The target was the thiosulfate sulfurtransferase GlpE from Gammaproteobacteria.

Target sequence: MLADDTQFKHINVEQVHSGLSDKKFVVVDIRDANAFGINHIPGAIHLTNDNVTDFLRDADFDAPTVVCCYHGISSQQAAQFLIGHDFSDVYSLDGGFEQWGNTYPSDVEQG

Starting minibinder sequence: QSREEDLIDFKLFLMFIQELGSDGANKLLRERPDIAKELREELSKHPDPVSPEAIEKTVALFKKLMQ

Here is the predicted structure of the unmutated complex.
């Protein structure tokens, strides 16, 4: 029994980036469709009100999961939601995609 | 408190940030908390508030109120 699974954690862009090649993290992006399409963290899942139910049904609840928003604020609310829906290892990305794009401008994916 | 209520709130949250963008969502919450409350109340009236029909009606109301 893990007493600390009731809260999300914080993670920074360097930590997520270090895990890119090993596909260590499941990255979930909650920004609008246009922002996601312009650039997103490689392999990120775009989470929307249309697919959230399917995402919850199909997810690996034990996989380390990182929520990405624009600036690292809205992702905290989303991370807490995932904790409440049986995810056991959830992070909010500090600085959001803004920090990622500024720090790793060539490690991005379009579409 | 319940999972269904949390899912309702999360769908509304996603709608705000994705239809309005970061700046628009912040403006709505600061300047028009009455609209945010009305949207939550509308979604809560449906027999299945997580159904596609309920979400579609709530999105339509949102777009009307933001005009």
């Amino acid at each position: 029994m893990l007493a600390d699974d009731t809260q999300f954690k914080h993670i920074n862009v360097e930590q997520v980036h270090s895990g890119l090649s090993d596909k260590k993290f499941v990255v979930v992006d909650i920004r609008d469709a246009n922002a996601f399409g312009i650039n997103h963290i490689p392999g990120a899942i775009h989470l929307t009100n249309d697919n959230v139910t399917d995402f919850l049904r199909d997810a690996d609840f034990d996989a380390p999961t990182v929520v990405c928003c624009y600036h690292g604020i809205s992702s905290q609310q989303a991370a807490q939601f995932l904790i409440g829906h049986d995810f056991s290892d959830v992070y909010s990305l500090d600085g959001g995609f803004e920090q990622w794009g500024n720090t790793y401008p060539s490690d991005v994916e379009q579409g | 408190q319940s999972r269904e209520e949390d899912l309702i709130d999360f769908k509304l949250f996603l709608m705000f940030i994705q239809e309005l963008g970061s700046d628009g969502a912040n403006k709505l919450l600061r300047e028009r908390p009455d609209i945010a409350k009305e949207l939550r109340e509308e979604l809560s009236k449906h027999p299945d508030p997580v159904s596609p029909e309920a979400i579609e009606k709530t999105v339509a109301l949102f777009k009307k109120l933001m005009q």

Every structure and binding outcome described here was predicted by computer rather than measured.

The first candidate put aspartate in place of the binder's Ser22, a helix 2 residue that only grazed the target's Tyr70. Predicted affinity increased greatly, and this became the baseline. Asp22 lay against the target's Cys69 and Tyr70 and hydrogen-bonded to Ser74, suggesting that a short carboxylate suited this site.

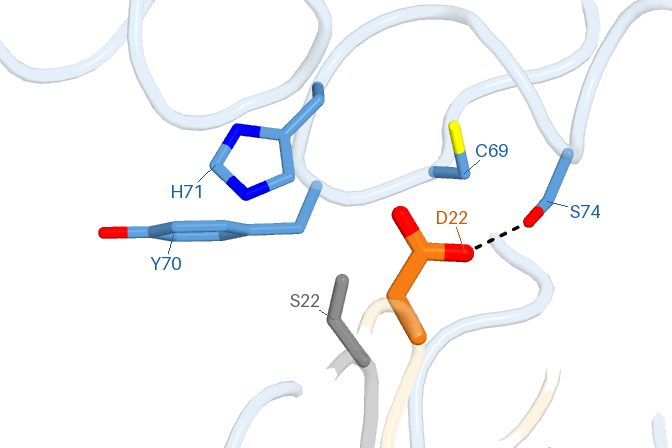
Aspartate (orange) in place of Ser22 (gray), with the target's Cys69, Tyr70, His71 and Ser74 in blue. Each close-up shows one of several predicted models, with close polar atoms joined by dashes; the description keeps to bonds found in a majority of the models.

Next came glutamate in place of Asn26, which hydrogen-bonded to the target's Ser74 from one turn farther along helix 2. The calculation strongly disfavored it. Glu26 kept no stable contact with the target, perhaps because it was too long for that bond or was repelled by the binder's Asp22.

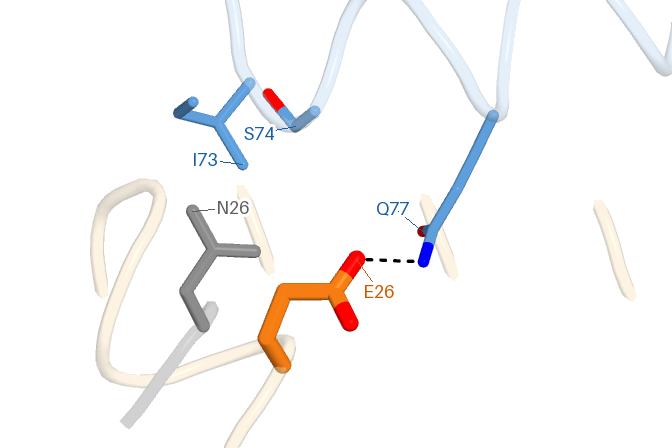
Glutamate in place of Asn26, near the target's Ile73, Ser74 and Gln77.

In helix 1, lysine was tried in place of Phe13, whose ring rested on the target's Ser74 and Gln77. Predicted affinity was essentially unchanged, and Phe13 stayed. Lys13 hydrogen-bonded to Gln77, which may have offset the lost ring packing.

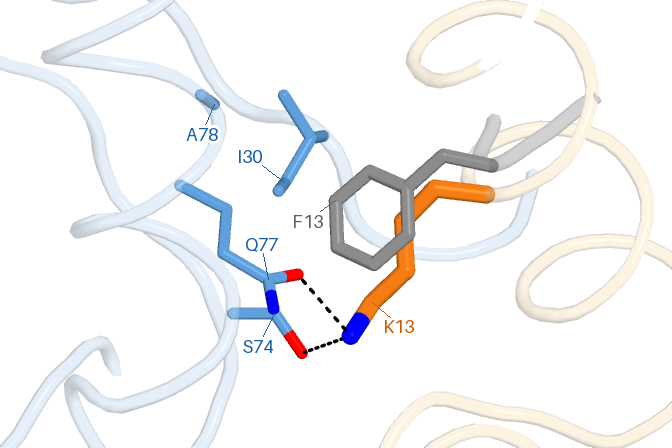
Lysine in place of Phe13, near the target's Ser74, Gln77 and Ala78.

One candidate combined asparagine in place of Leu7, arginine in place of Asp22 and valine in place of Ile55. On the target, Leu7 had touched Val52, Asp22 had engaged Cys69, Tyr70 and Ser74, and Ile55 in helix 4 had brushed Asn49. It was far inferior by the score and could not be docked reliably. Charge reversal at position 22 was a plausible cause, though no swap was isolated.

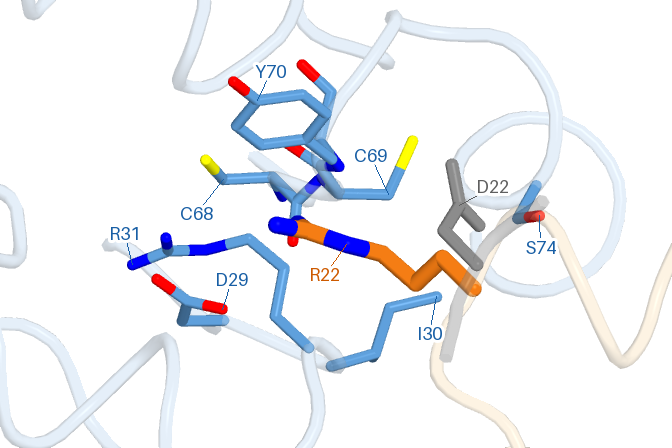
Arginine in place of Asp22, overlaid on the baseline pose beside the target's Cys69, Tyr70 and Ser74.

Aspartate was then put in place of Phe10, a helix 1 residue nestled among the target's Leu47, Val52, Ala78 and Phe81. Predicted affinity decreased sharply. No trustworthy binding mode emerged, probably because a small, charged group could neither fill this hydrophobic pocket nor easily shed its water.

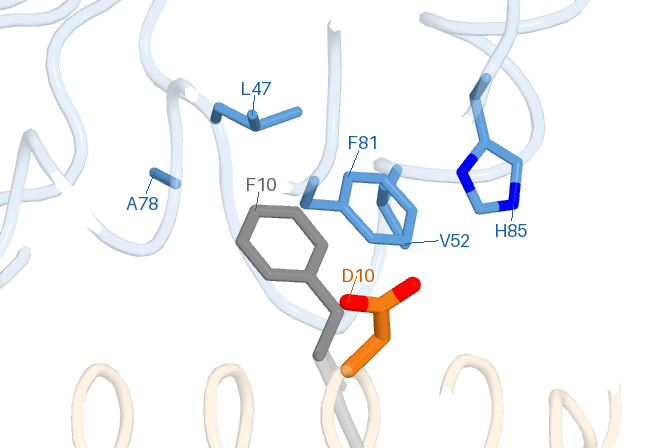
Aspartate in place of Phe10, overlaid on the baseline pose among the target's Leu47, Val52, Ala78 and Phe81.

Another candidate carried alanine in place of Ile17, serine in place of Asp22 and glutamine in place of Asn26. Ile17 had leaned on the target's Ile30 and Arg31, while the other two both bonded to its Ser74. The calculation heavily disfavored the set and left the binder's placement uncertain. Losses of packing and hydrogen bonding may both have contributed.

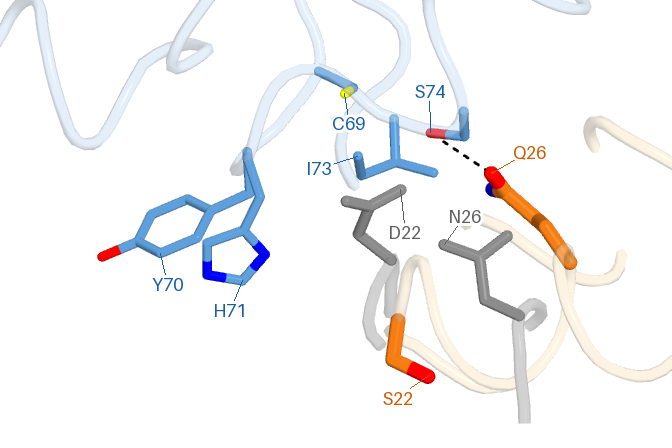
Serine in place of Asp22 and glutamine in place of Asn26, near the target's Tyr70, His71 and Ser74.

Tyrosine followed in place of Asn26, the amide bonded to the target's Ser74. This candidate was inferior by the score. The ring lay against the target's Ser74 and Gln77 without the hydrogen bond, so packing apparently made an incomplete substitute.

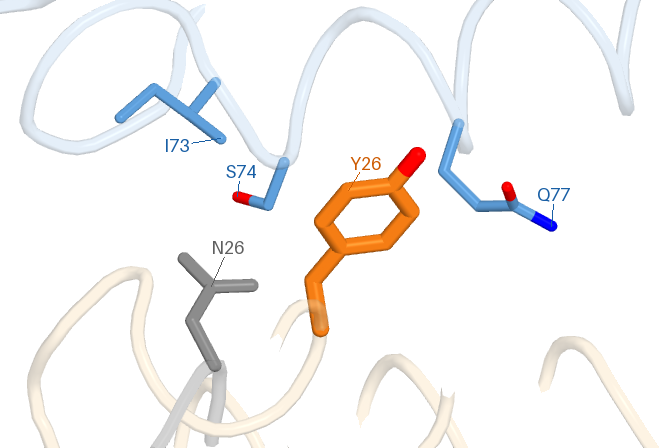
Tyrosine in place of Asn26, beside the target's Ile73, Ser74 and Gln77.

Early in helix 1, serine went in place of Asp6, which touched the target's Phe81 and His85. The calculation showed no clear preference, and the baseline stood. Ser6 hydrogen-bonded to His85, possibly an even trade for the old contacts.

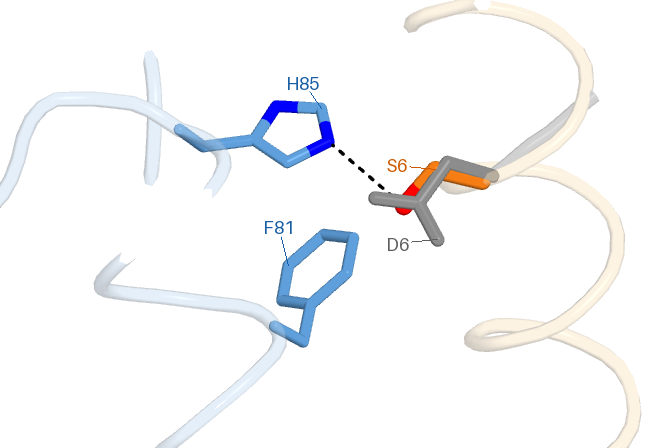
Serine in place of Asp6, with the target's Phe81 and His85.

The next candidate had tryptophan in place of Phe10, glutamine in place of Phe13 and tyrosine in place of Gln18. On the target, Phe10 had filled the hydrophobic pocket, Phe13 had covered Ser74 and Gln77, and Gln18 had bonded to the backbone of Arg31 and Ala33 while touching Asp32 and Thr48. Predicted affinity decreased greatly, and no dependable complex was modelled. The larger rings may have crowded the interface, but the effects could not be separated.

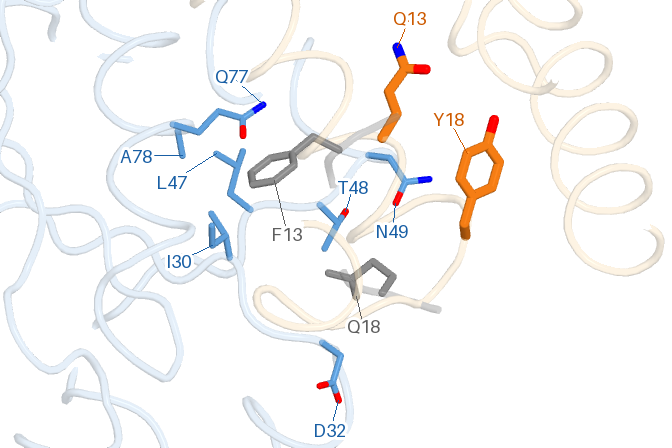
Tyrosine in place of Gln18 and glutamine in place of Phe13, overlaid on the baseline pose near the target's Asp32, Thr48 and Gln77.

Lysine was tested in place of Arg3, which touched the target's His85 and formed a salt bridge with its Asp86. Predicted affinity held level, so Arg3 remained. Lys3 kept both interactions and bonded to His85 through its own backbone, suggesting that either positive side chain could serve.

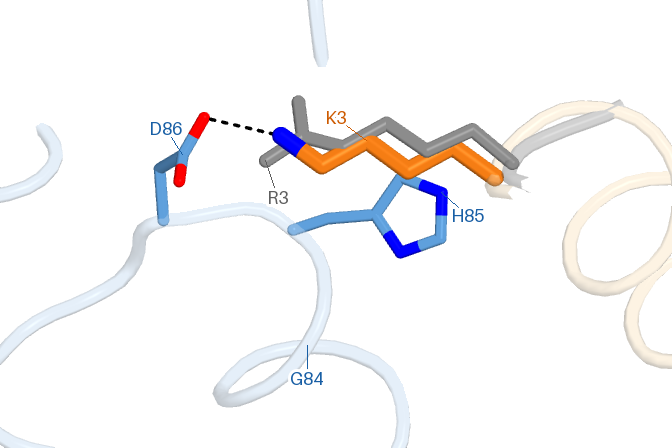
Lysine in place of Arg3, with the target's Gly84, His85 and Asp86.

Asparagine then went in place of Asp22, which contacted the target's Cys69, Tyr70 and Ser74. By the score, it was far inferior. Asn22 retained the Ser74 hydrogen bond but lost the packing, and the binder's Lys11 and Gln18 lost bonds to the target backbone. Because the two side chains are nearly the same size, the negative charge probably mattered.

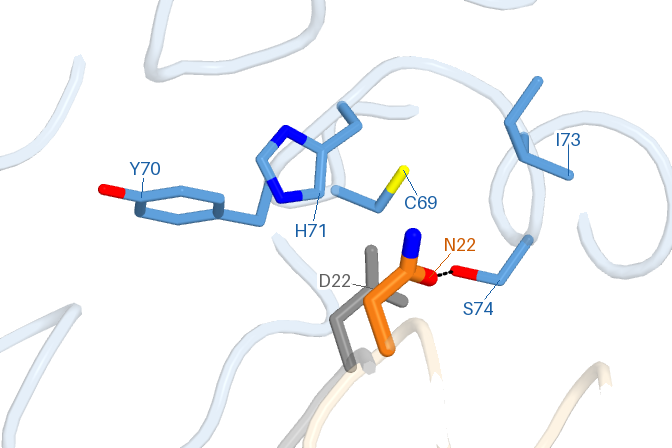
Asparagine in place of Asp22, beside the target's Cys69, Tyr70 and Ser74.

Three helix 1 swaps came together: valine in place of Phe10, leucine in place of Ile17 and tyrosine in place of Gln18. The originals had occupied the target's hydrophobic pocket and lined its stretch from Ile30 to Ala33. The combination was strongly disfavored by the calculation, which found no convincing arrangement. An underfilled pocket or a poor fit along that stretch could have been responsible.

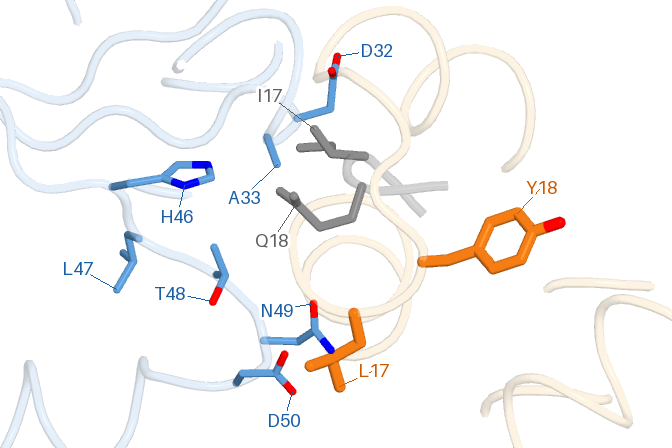
Tyrosine in place of Gln18 and leucine in place of Ile17, overlaid on the baseline pose near the target's Asp32, Ala33 and Thr48.

Tyrosine in place of Phe10 added a hydroxyl to the ring that met the target's Leu47, Val52, Ala78 and Phe81. A large decrease in predicted affinity followed. Tyr10 lost Leu47 while keeping the others, suggesting that the pocket accommodated even a small polar addition poorly.

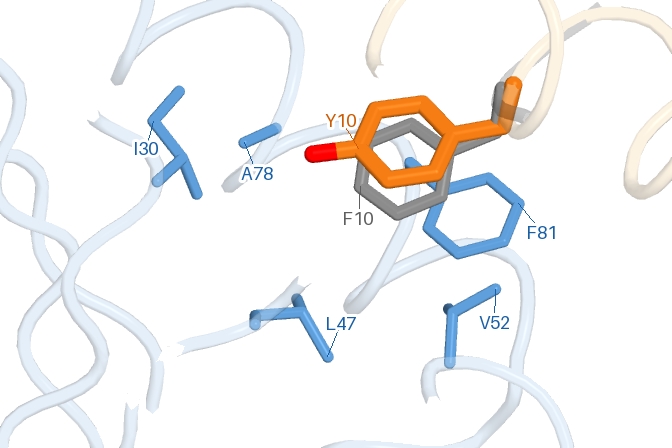
Tyrosine in place of Phe10, among the target's Leu47, Val52, Ala78 and Phe81.

One position along, valine went in place of Lys11, which touched the target's Val52 and bonded to the backbone of its Asn49. The calculation favored this candidate, making it the baseline. Val11 only skimmed those residues, while the binder's Arg3 and Gln18 gained bonds to the target backbone at Gly84 and Ile30, respectively. Valine's own contacts did not explain the gain, although the helix may have seated better.

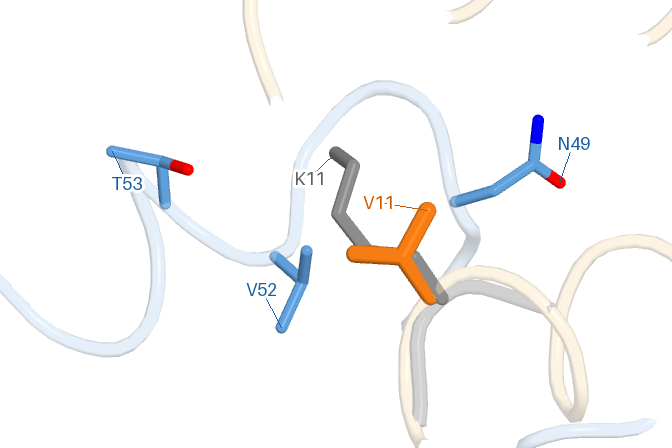
Valine in place of Lys11, near the target's Asn49, Val52 and Thr53.

In a binder loop, alanine was tried in place of Val50, which scarcely reached the target's Thr53. The two were comparable by the score, and the swap was set aside. Ala50 made only glancing contact with the target's Asn49, Asp50, Val52 and Thr53, consistent with a peripheral position.

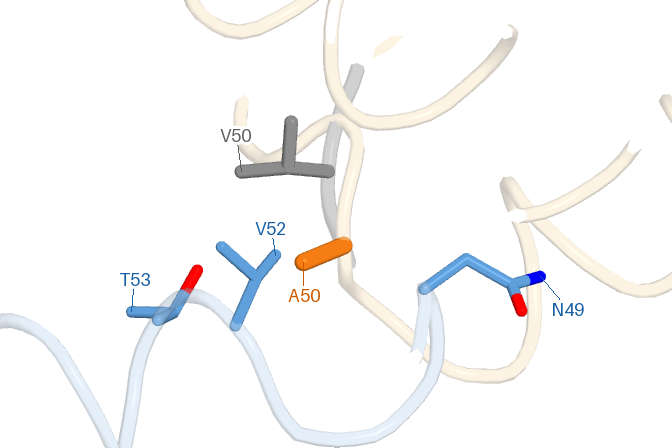
Alanine in place of Val50, near the target's Asn49, Val52 and Thr53.

Methionine came next in place of Phe13, which still rested on the target's Ser74 and Gln77. Predicted affinity decreased. Met13 touched the target's Gln77 and Ala78, and the binder's Leu7 lost contact with the target's Val52. Methionine may have given up ring packing without the compensating bond that lysine made.

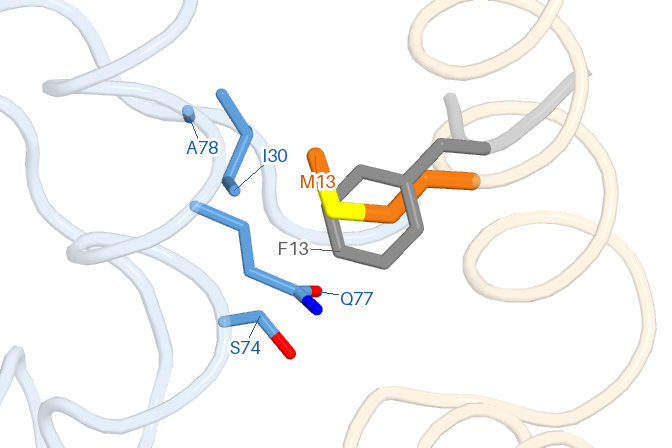
Methionine in place of Phe13, beside the target's Ser74, Gln77 and Ala78.

A further candidate joined asparagine in place of Phe10, methionine in place of Phe13 and serine in place of Asp22. The phenylalanines had contacted the target's hydrophobic pocket and its Ser74 and Gln77, while Asp22 in this baseline touched the target's Tyr70 and bonded to its backbone. The result was far inferior by the score, with no reliable docking. Earlier candidates pointed to positions 10 and 22 as likely causes.

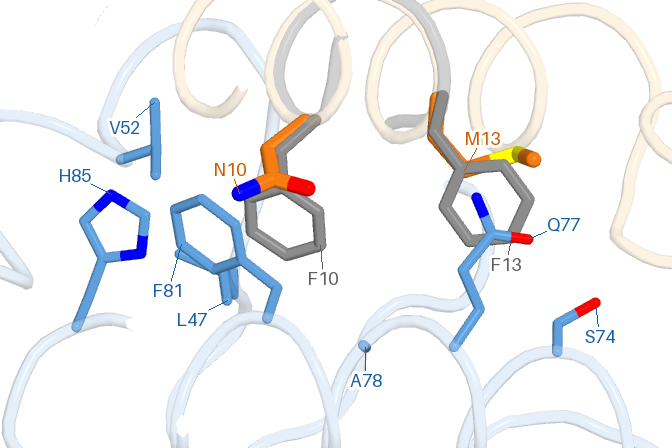
Asparagine in place of Phe10 and methionine in place of Phe13, overlaid on the baseline pose near the target's Leu47, Val52, Gln77 and Phe81.

Methionine in place of Phe13 was also combined with leucine in place of Phe16 and alanine in place of Val50. Phe13 had lain on the target's Ser74 and Gln77, Phe16 in helix 1 had no lasting target contact, and Val50 had brushed the target's Thr53. Predicted affinity increased, and all three swaps were kept. Met13 met the target's Ala78, Leu16 still lacked a steady partner, and Ala50 remained marginal, while Val11 gained packing and a backbone hydrogen bond with the target's Asn49. These contacts did not clearly explain the gain. Alone, Met13 had been disfavored and Ala50 neutral, so Leu16 or an interplay among the swaps may have been responsible.

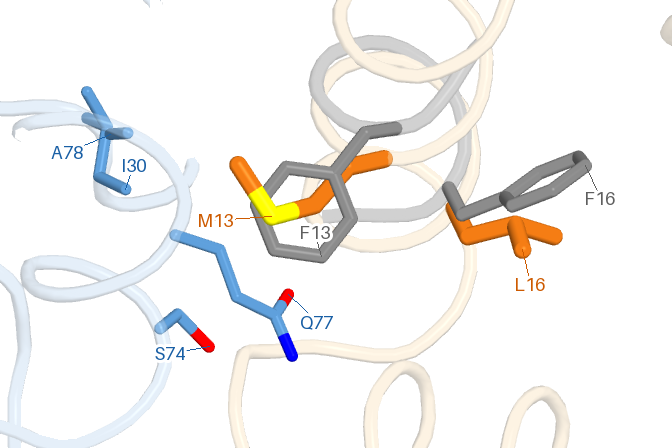
Methionine in place of Phe13 and leucine in place of Phe16, with the target's Ile30, Ser74, Gln77 and Ala78.

This candidate was the best overall and far superior to the start by the score, carrying Val11, Met13, Leu16, Asp22 and Ala50.

Final sequence: QSREEDLIDFVLMLMLIQELGDDGANKLLRERPDIAKELREELSKHPDPASPEAIEKTVALFKKLMQ

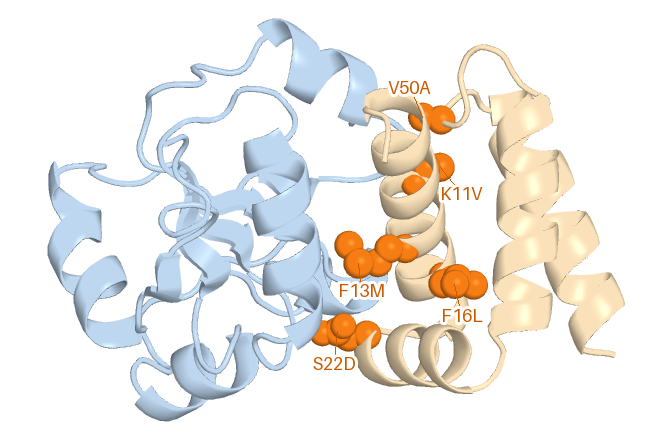
The final complex, with the target pale blue, the binder pale orange and side chains that differ from the start as orange spheres.

The predictions favored a binder with a hydrophobic face on helix 1 and short polar side chains on helix 2. The clearest preferences were phenylalanine at position 10 for the target's Leu47, Val52, Ala78 and Phe81, aspartate at 22 for its Cys69, Tyr70 and Ser74, and asparagine at 26 for its Ser74. Valine was preferred to lysine at 11, either arginine or lysine at 3 paired with the target's Asp86, and the choice at 13 depended on accompanying swaps. The binder's Leu14, Ile17 and Gln18 lined the target's Ile30 to Ala33, though none was varied alone. The calculations argued against polar groups at 10, losing the negative charge at 22, and larger side chains that gave up the hydrogen bond at 26.